# Reviewing a minibinder for a HIT domain-containing protein

The target is a HIT domain-containing protein from Candidatus Paceibacterota.

Target sequence: MSEDLVFQTKNFTVGRHPQPFVSRADGGHLRIFPKNNEVSCINDLSVEESIELIRLQRVVREALMTAMNKRGVAVVWVNLEDLGNWAFKRGERPVLHIHVFGRARDAVKQPFPEAVNLPDRSTGFYDGFEALNQGDMKAIAEEMAMVFARPEYQDDQWGL

Starting binder: GSESKKFEELSPEQQEVIEKLRDRYIELAEEGKLSFDAVVALAFLMEEMEISEDFIEAAKKILS

Predicted starting complex, target first:
Amino acid sequence: MSEDLVFQTKNFTVGRHPQPFVSRADGGHLRIFPKNNEVSCINDLSVEESIELIRLQRVVREALMTAMNKRGVAVVWVNLEDLGNWAFKRGERPVLHIHVFGRARDAVKQPFPEAVNLPDRSTGFYDGFEALNQGDMKAIAEEMAMVFARPEYQDDQWGL
Amino acid sequence: GSESKKFEELSPEQQEVIEKLRDRYIELAEEGKLSFDAVVALAFLMEEMEISEDFIEAAKKILS
């Protein structure tokens, strides 16, 4: 099992980014990938997969905020971003993945509420950024398990 | 932070709590009253992660 894997659903995985665009102290960085790597963008998802992804985004957003706040990082917002356009830099087909950026109130390198700053890696902007640690990942996974168990996330209510 | 252990390192009593939660989650999911992803999440915690004392206490409250 990947050391970066945090959670999985029927059609998706959630993992930490090992080389994050938002450092742990600034809120942390997760990614959601479809298990089917032939999916390039959200338009390639089935209706069921689209509904599953929206529900998963809600759950991971809340779990990241709750878990990191309990662990001393004051995450007050979460950005959800498809940056598949970056595959064009290498002439590659995009594989859908949703970046999940925790936004800490007192973030130093990614100041809130400014837009997440995403310069090229060659600038050195990301030097010294730290991935979510193993304790963070465990706390997030547990929180996701608790959130998914809430009545508002029943499969019947979501058509799943 | 709450102390965490792998499932197999939990006490027999704690393991029983988590196994009962899994069984309850499977039953509810089969009835459409719980997301199957909650079942997958719990299985993932049991098989691949660690389980905190806080999570065990939450499980006890759910089962009570």
């Amino acid at each position: 099992m990947s050391e970066d894997l945090v959670f999985q659903t029927k059609n998706f995985t959630v993992g930490r980014h090992p080389q994050p665009f938002v450092s742990r102290a600034d809120g942390g960085h997760l990614r959601i990938f479809p298990k089917n790597n032939e999916v390039s963008c959200i338009n390639d998802l089935s209706v069921e997969e689209s509904i599953e992804l929206i529900r998963l985004q809600r759950v991971v957003r809340e779990a990241l905020m709750t878990a990191m706040n309990k662990r001393g990082v004051a995450v007050v917002w979460v950005n959800l971003e498809d940056l598949g356009n970056w595959a064009f830099k290498r002439g590659e087909r995009p594989v859908l993945h949703i970046h999940v950026f925790g936004r800490a109130r007192d973030a130093v390198k990614q100041p809130f509420p400014e837009a997440v700053n995403l310069p090229d890696r060659s600038t050195g902007f990301y030097d010294g950024f730290e991935a979510l640690n193993q304790g963070d990942m465990k706390a997030i996974a547990e929180e996701m398990a608790m959130v998914f168990a809430r009545p508002e996330y029943q499969d019947d209510q979501w058509g799943l | 932070g709450s102390e965490s252990k792998k499932f197999e390192e939990l006490s027999p009593e704690q393991q029983e709590v988590i196994e009962k939660l899994r069984d309850r989650y499977i039953e509810l999911a089969e009835e459409g009253k719980l997301s199957f992803d909650a079942v997958v999440a719990l299985a993932f915690l049991m098989e691949e992660m660690e389980i905190s004392e806080d999570f065990i206490e939450a499980a006890k409250k759910i089962l009570s």

All structures and binding changes described here are a computational model's predictions, not experimental observations.

## Helix 2 and its flanking loops

The first mutant combines F44M and I51Y, and it scores far below the parent sequence, here the starting binder. Binder F44, on helix 2, lies against target L5, V6 and F7, while loop residue I51 only grazes target E142. The model cannot place the mutant reliably. Losing an aromatic ring from a hydrophobic patch may matter, but either swap could be responsible.

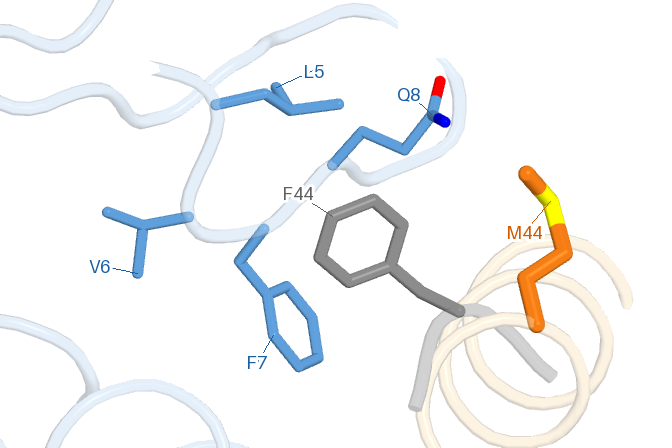
Binder swap F44M beside target L5, V6, F7 and Q8, with the old side chain gray, the new one orange and target residues blue. Here and below, any dashes link polar atoms that lie close in one sampled model; some don't hold up in repeat predictions, and the text doesn't count them.

With D37I and L45D, both on helix 2, predicted binding is greatly reduced. Binder D37 forms a salt bridge with target R55, hydrogen bonds to the backbone of target K10, and touches target T9 and F148. Binder L45 rests on target A141 and E142. The mutant has no dependable pose, plausibly because it removes a charge pair while putting an acid next to target E142.

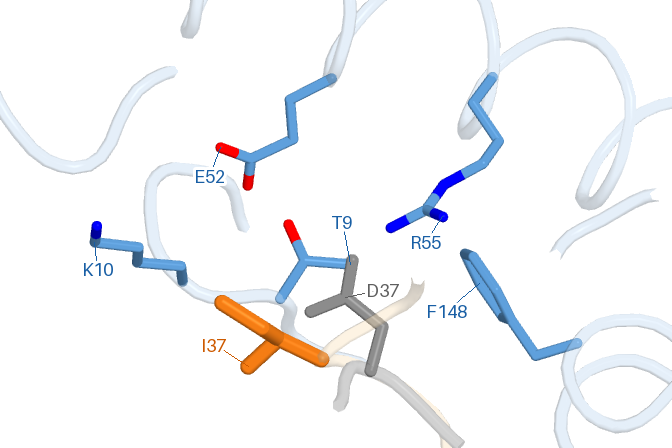
Binder swap D37I, overlaid on the parent's pose, with target T9, K10, E52, R55 and F148.

K33Y alone is predicted to bind far worse. Binder K33, in the loop before helix 2, makes a backbone hydrogen bond to target Q154. Tyrosine could in principle keep that bond, and the mutant's placement is uncertain, so the contacts do not explain the loss.

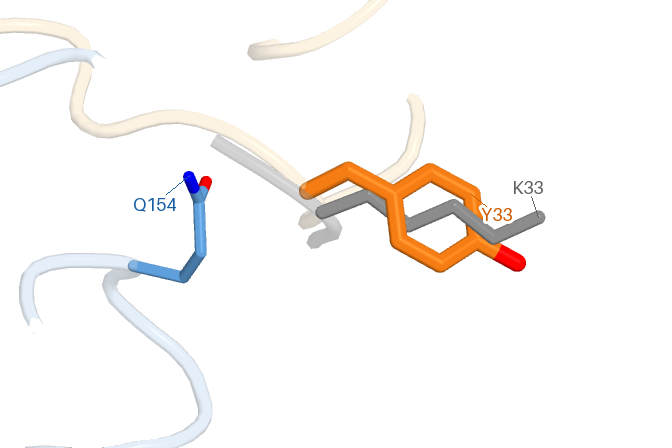
Binder swap K33Y with target Q154.

Pairing E31D with F44Y lowers predicted affinity. Binder E31, on helix 1, only brushes target D156, and aspartate keeps its charge. Tyrosine keeps the ring at binder position 44 but adds a hydroxyl, which may sit poorly against nonpolar target L5, V6 and F7. With no reliable pose, this is only an inference.

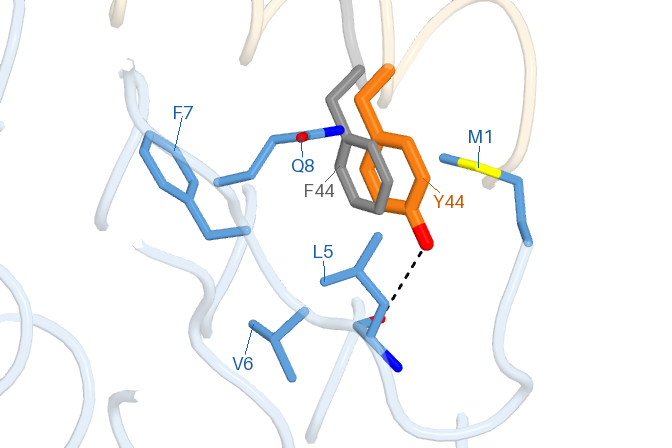
Binder swap F44Y near target M1, L5, V6, F7 and Q8.

The L34W and I62V mutant is much less likely to bind, by the model. Binder L34 reaches from the loop to target A149, whereas I62, on helix 3, has no consistent partner. No clear bound arrangement emerges; tryptophan may be too bulky for the space leucine occupies.

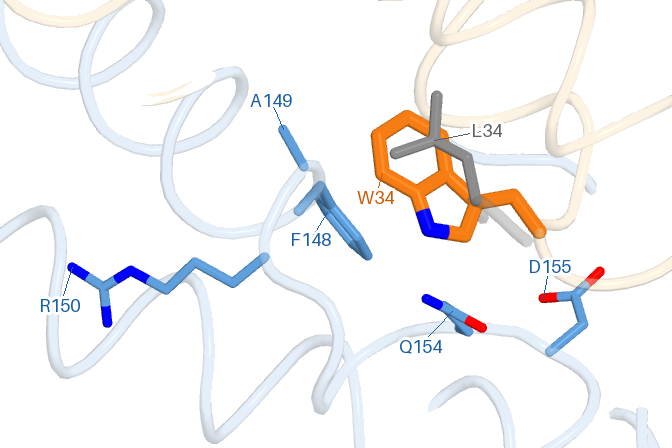
Binder swap L34W among target F148, A149, R150, Q154 and D155.

F36P, at the start of helix 2, scores below the parent sequence. The backbone of binder F36 hydrogen bonds to target D155. Proline has no amide hydrogen to donate, which could explain the drop, although the mutant's pose is too uncertain to confirm it.

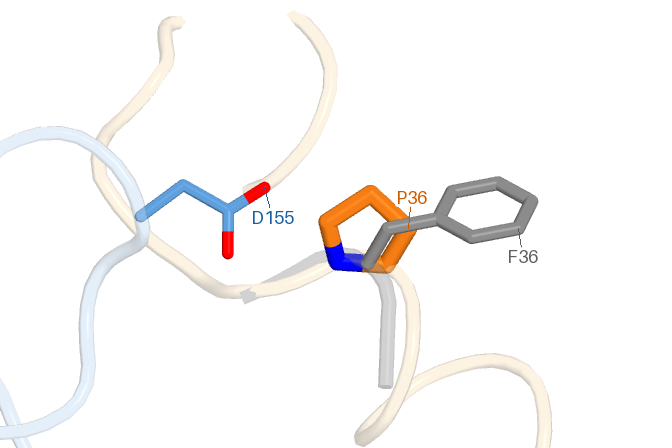
Binder swap F36P with target D155.

Predicted binding is reduced by E48K, at the other end of helix 2. Binder E48 touches target M1, and the lysine version cannot be positioned with confidence. Reversing the charge may disturb the local electrostatics, but the parent shows no salt bridge to the target here that would account for it.

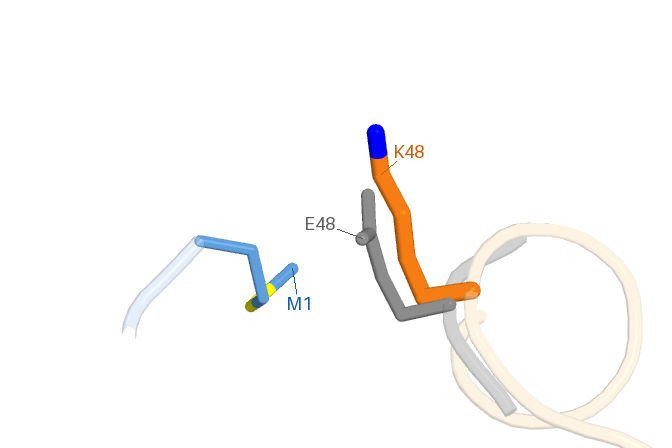
Binder swap E48K with target M1.

Together, the loop swaps K33V and S35N are predicted to bind worse. Besides the backbone bond from binder K33 to target Q154, the parent has hydrogen bonds from binder S35 to target R55 and D155. The new contacts are unresolved. Asparagine is polar too, but it may be too long to reproduce serine's geometry.

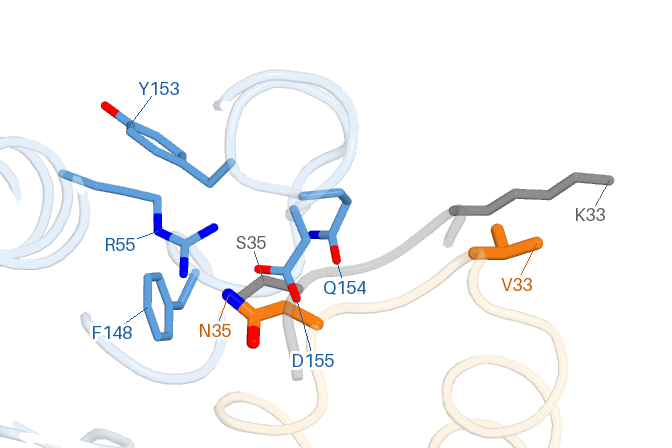
Binder swaps S35N and K33V with target R55, F148, Y153, Q154 and D155.

For G32Y with D37L, predicted affinity is far lower. Binder G32 skims target Q154, D155 and D156 from the loop, where a large ring may not fit. Leucine at binder position 37, like isoleucine earlier, cannot pair with target R55, and again no trustworthy pose results. Both mutants suggest that the aspartate matters, though neither isolates it.

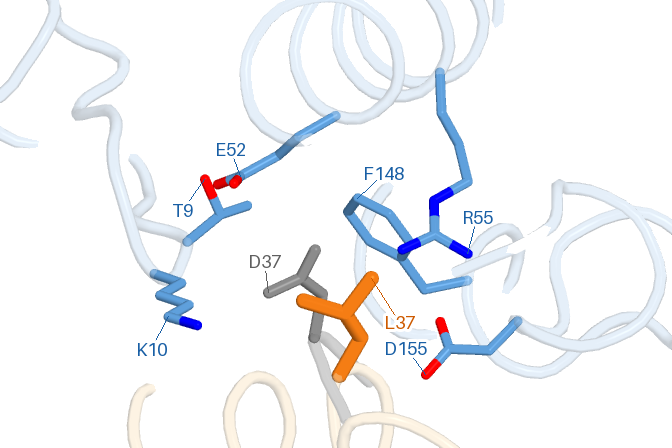
Binder swap D37L with target T9, K10, E52, R55, F148 and D155.

A mutant carrying F36E and L45I is less likely to bind, by the model. Glutamate could keep the backbone bond to target D155 but would bring a like charge near it. Isoleucine changes the shape presented to target A141 and E142 and suits a helix less well than leucine. The complex is too poorly defined to tell these explanations apart, and the starting binder remains the parent sequence.

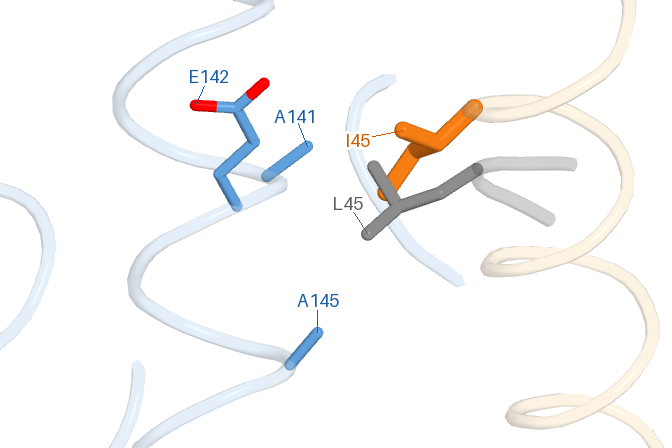
Binder swap L45I with target A141, E142 and A145.

## The rim of the interface and the loop contacts

E31K with I62M scores above the parent sequence. Neither new side chain has a steady target contact: the faint touch of binder E31 on target D156 disappears, as do the hydrogen bonds from binder K33 to target Q154 and from binder D37 to target K10. The contacts therefore do not explain the gain, though a positive charge may be more welcome near acidic target D155 and D156. Both swaps are carried forward.

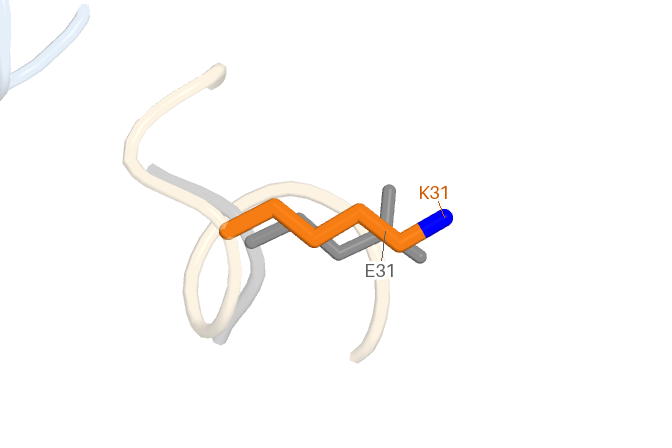
Binder swap E31K, with no target residue near enough to be drawn.

Adding L34W and L45M to this new parent sequence sharply reduces predicted binding. The original leucines meet target A149 and target A141 and E142, respectively, and the model finds no convincing placement for their replacements. Tryptophan at binder position 34 again accompanies a large loss, consistent with crowding near target A149.

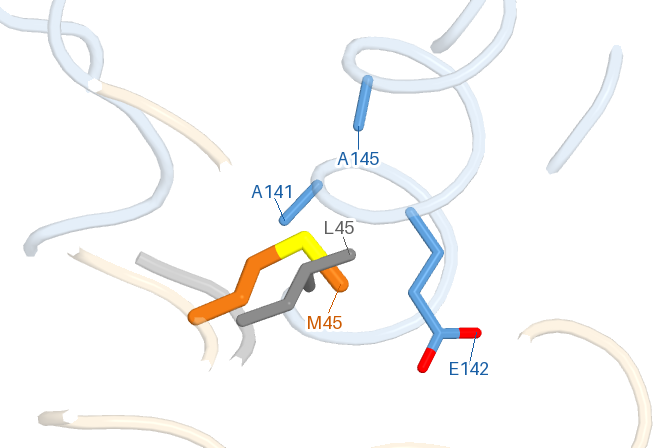
Binder swap L45M with target A141, E142 and A145.

E50W, in the loop after helix 2, is predicted to bind much worse. Binder E50 lies against target K138 and forms a salt bridge with it. Tryptophan cannot supply that charge, and the mutant lacks a settled pose. This swap stands alone, so the loss belongs to it, probably through the missing ion pair, the added bulk or both.

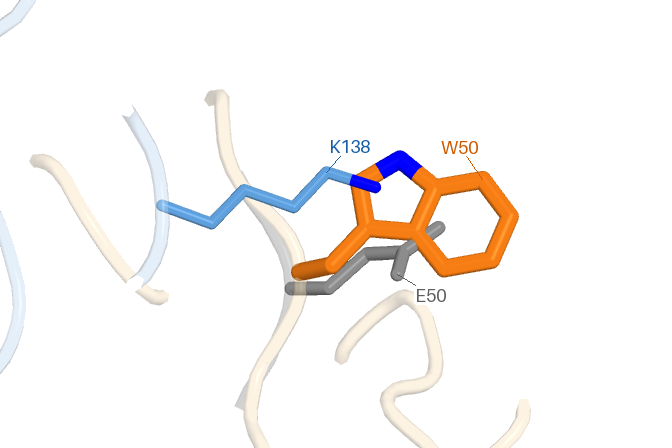
Binder swap E50W with target K138.

Predicted affinity is higher with F36A and M62I, the latter restoring the starting residue. Binder A36 keeps the backbone hydrogen bond to target D155, so that bond needs no aromatic ring. Binder position 62 still has no regular partner, and binder F55 loses contact with target A145. Alanine may favor the helix while leaving its amide available, but the two swaps are not separated. Both join the parent sequence.

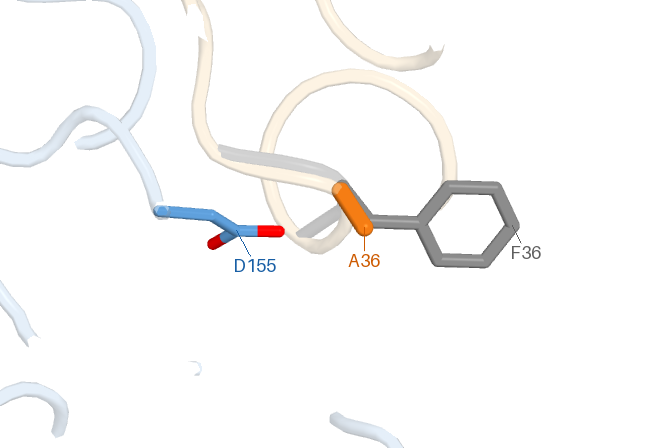
Binder swap F36A with target D155.

## Along the target helix from K138 to A149

Y25W, on helix 1, improves predicted binding. Tyrosine touches target A149, whereas tryptophan covers target A145 as well. Elsewhere, binder M49, F55 and I62 gain contacts with target A141, A145 and M146, respectively, and binder D37 no longer sits close to the like charge of target E52. The broader ring probably fills space above the small target alanines. The swap is kept.

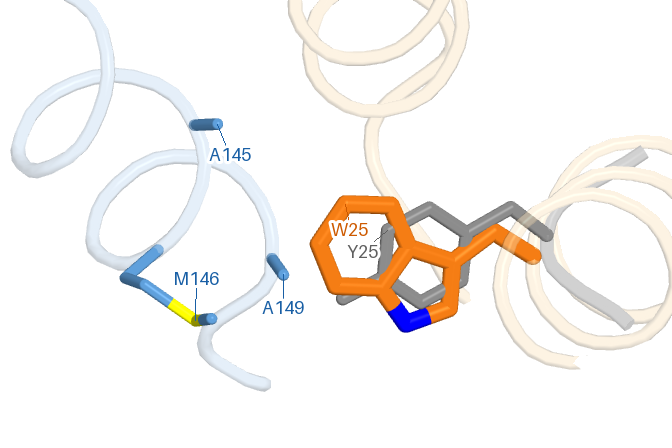
Binder swap Y25W with target A145, M146 and A149.

The mutant with L45M and M49G is more likely to bind than its parent, by the model. Binder M45 keeps the contact with target E142 but not A141, and loop residue G49 gives up methionine's contacts with target M137, K138 and A141. Binder A58 gains target M146, while binder A41 loses target A145 and binder F44 loses target L5 and V6. With mostly lost contacts, the gain has no obvious explanation; glycine may let the loop relax. Methionine is tolerated at position 45 here, which points toward L34W as the problem in their earlier pairing. Both swaps are kept.

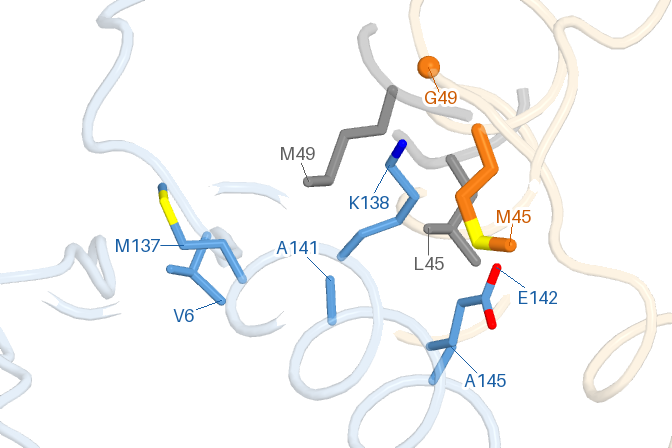
Binder swaps M49G and L45M with target V6, M137, K138, A141, E142 and A145.

## The whole interface

This last mutant is the best design overall. It carries Y25W, E31K, F36A, L45M and M49G, scores far above the starting binder, and has a confidently modelled interface.

Final binder: GSESKKFEELSPEQQEVIEKLRDRWIELAEKGKLSADAVVALAFMMEEGEISEDFIEAAKKILS

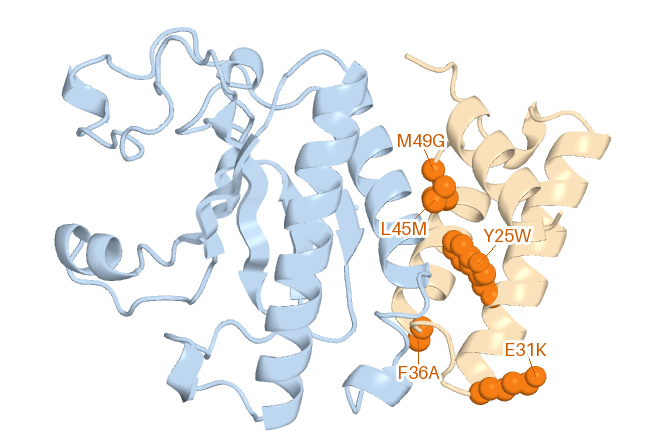
The final complex, with the target pale blue, the binder pale orange and side chains that differ from the start as orange spheres.

The predictions favor a nonpolar face against target M146, F148 and A149, supplied by binder W25, L34, A38, F55, A58 and I62. Tryptophan at position 25 is the only improvement traced to a single swap, while position 34 appears to prefer leucine's size. Nearby, binder A41 meets target F7, and binder F44 meets target M1.

Around that face, the favored design offers matched polar partners. Binder D37 and S35 engage target R55, binder E50 pairs with target K138, and binder S52 hydrogen bonds to target E142. Binder K33 forms a salt bridge with target D156, while the backbones of binder G32 and A36 bond to target D156 and D155, respectively. Binder K31, A36, M45 and G49 all come from improved double mutants, so their individual contributions remain open.

The clearest swaps to avoid, by the model, are K33Y, F36P, E48K and E50W. Less direct evidence from paired swaps argues against a hydrophobic residue at binder position 37, bulky rings at 32 or 34, an acid at 36 or 45, and replacing S35 or F44.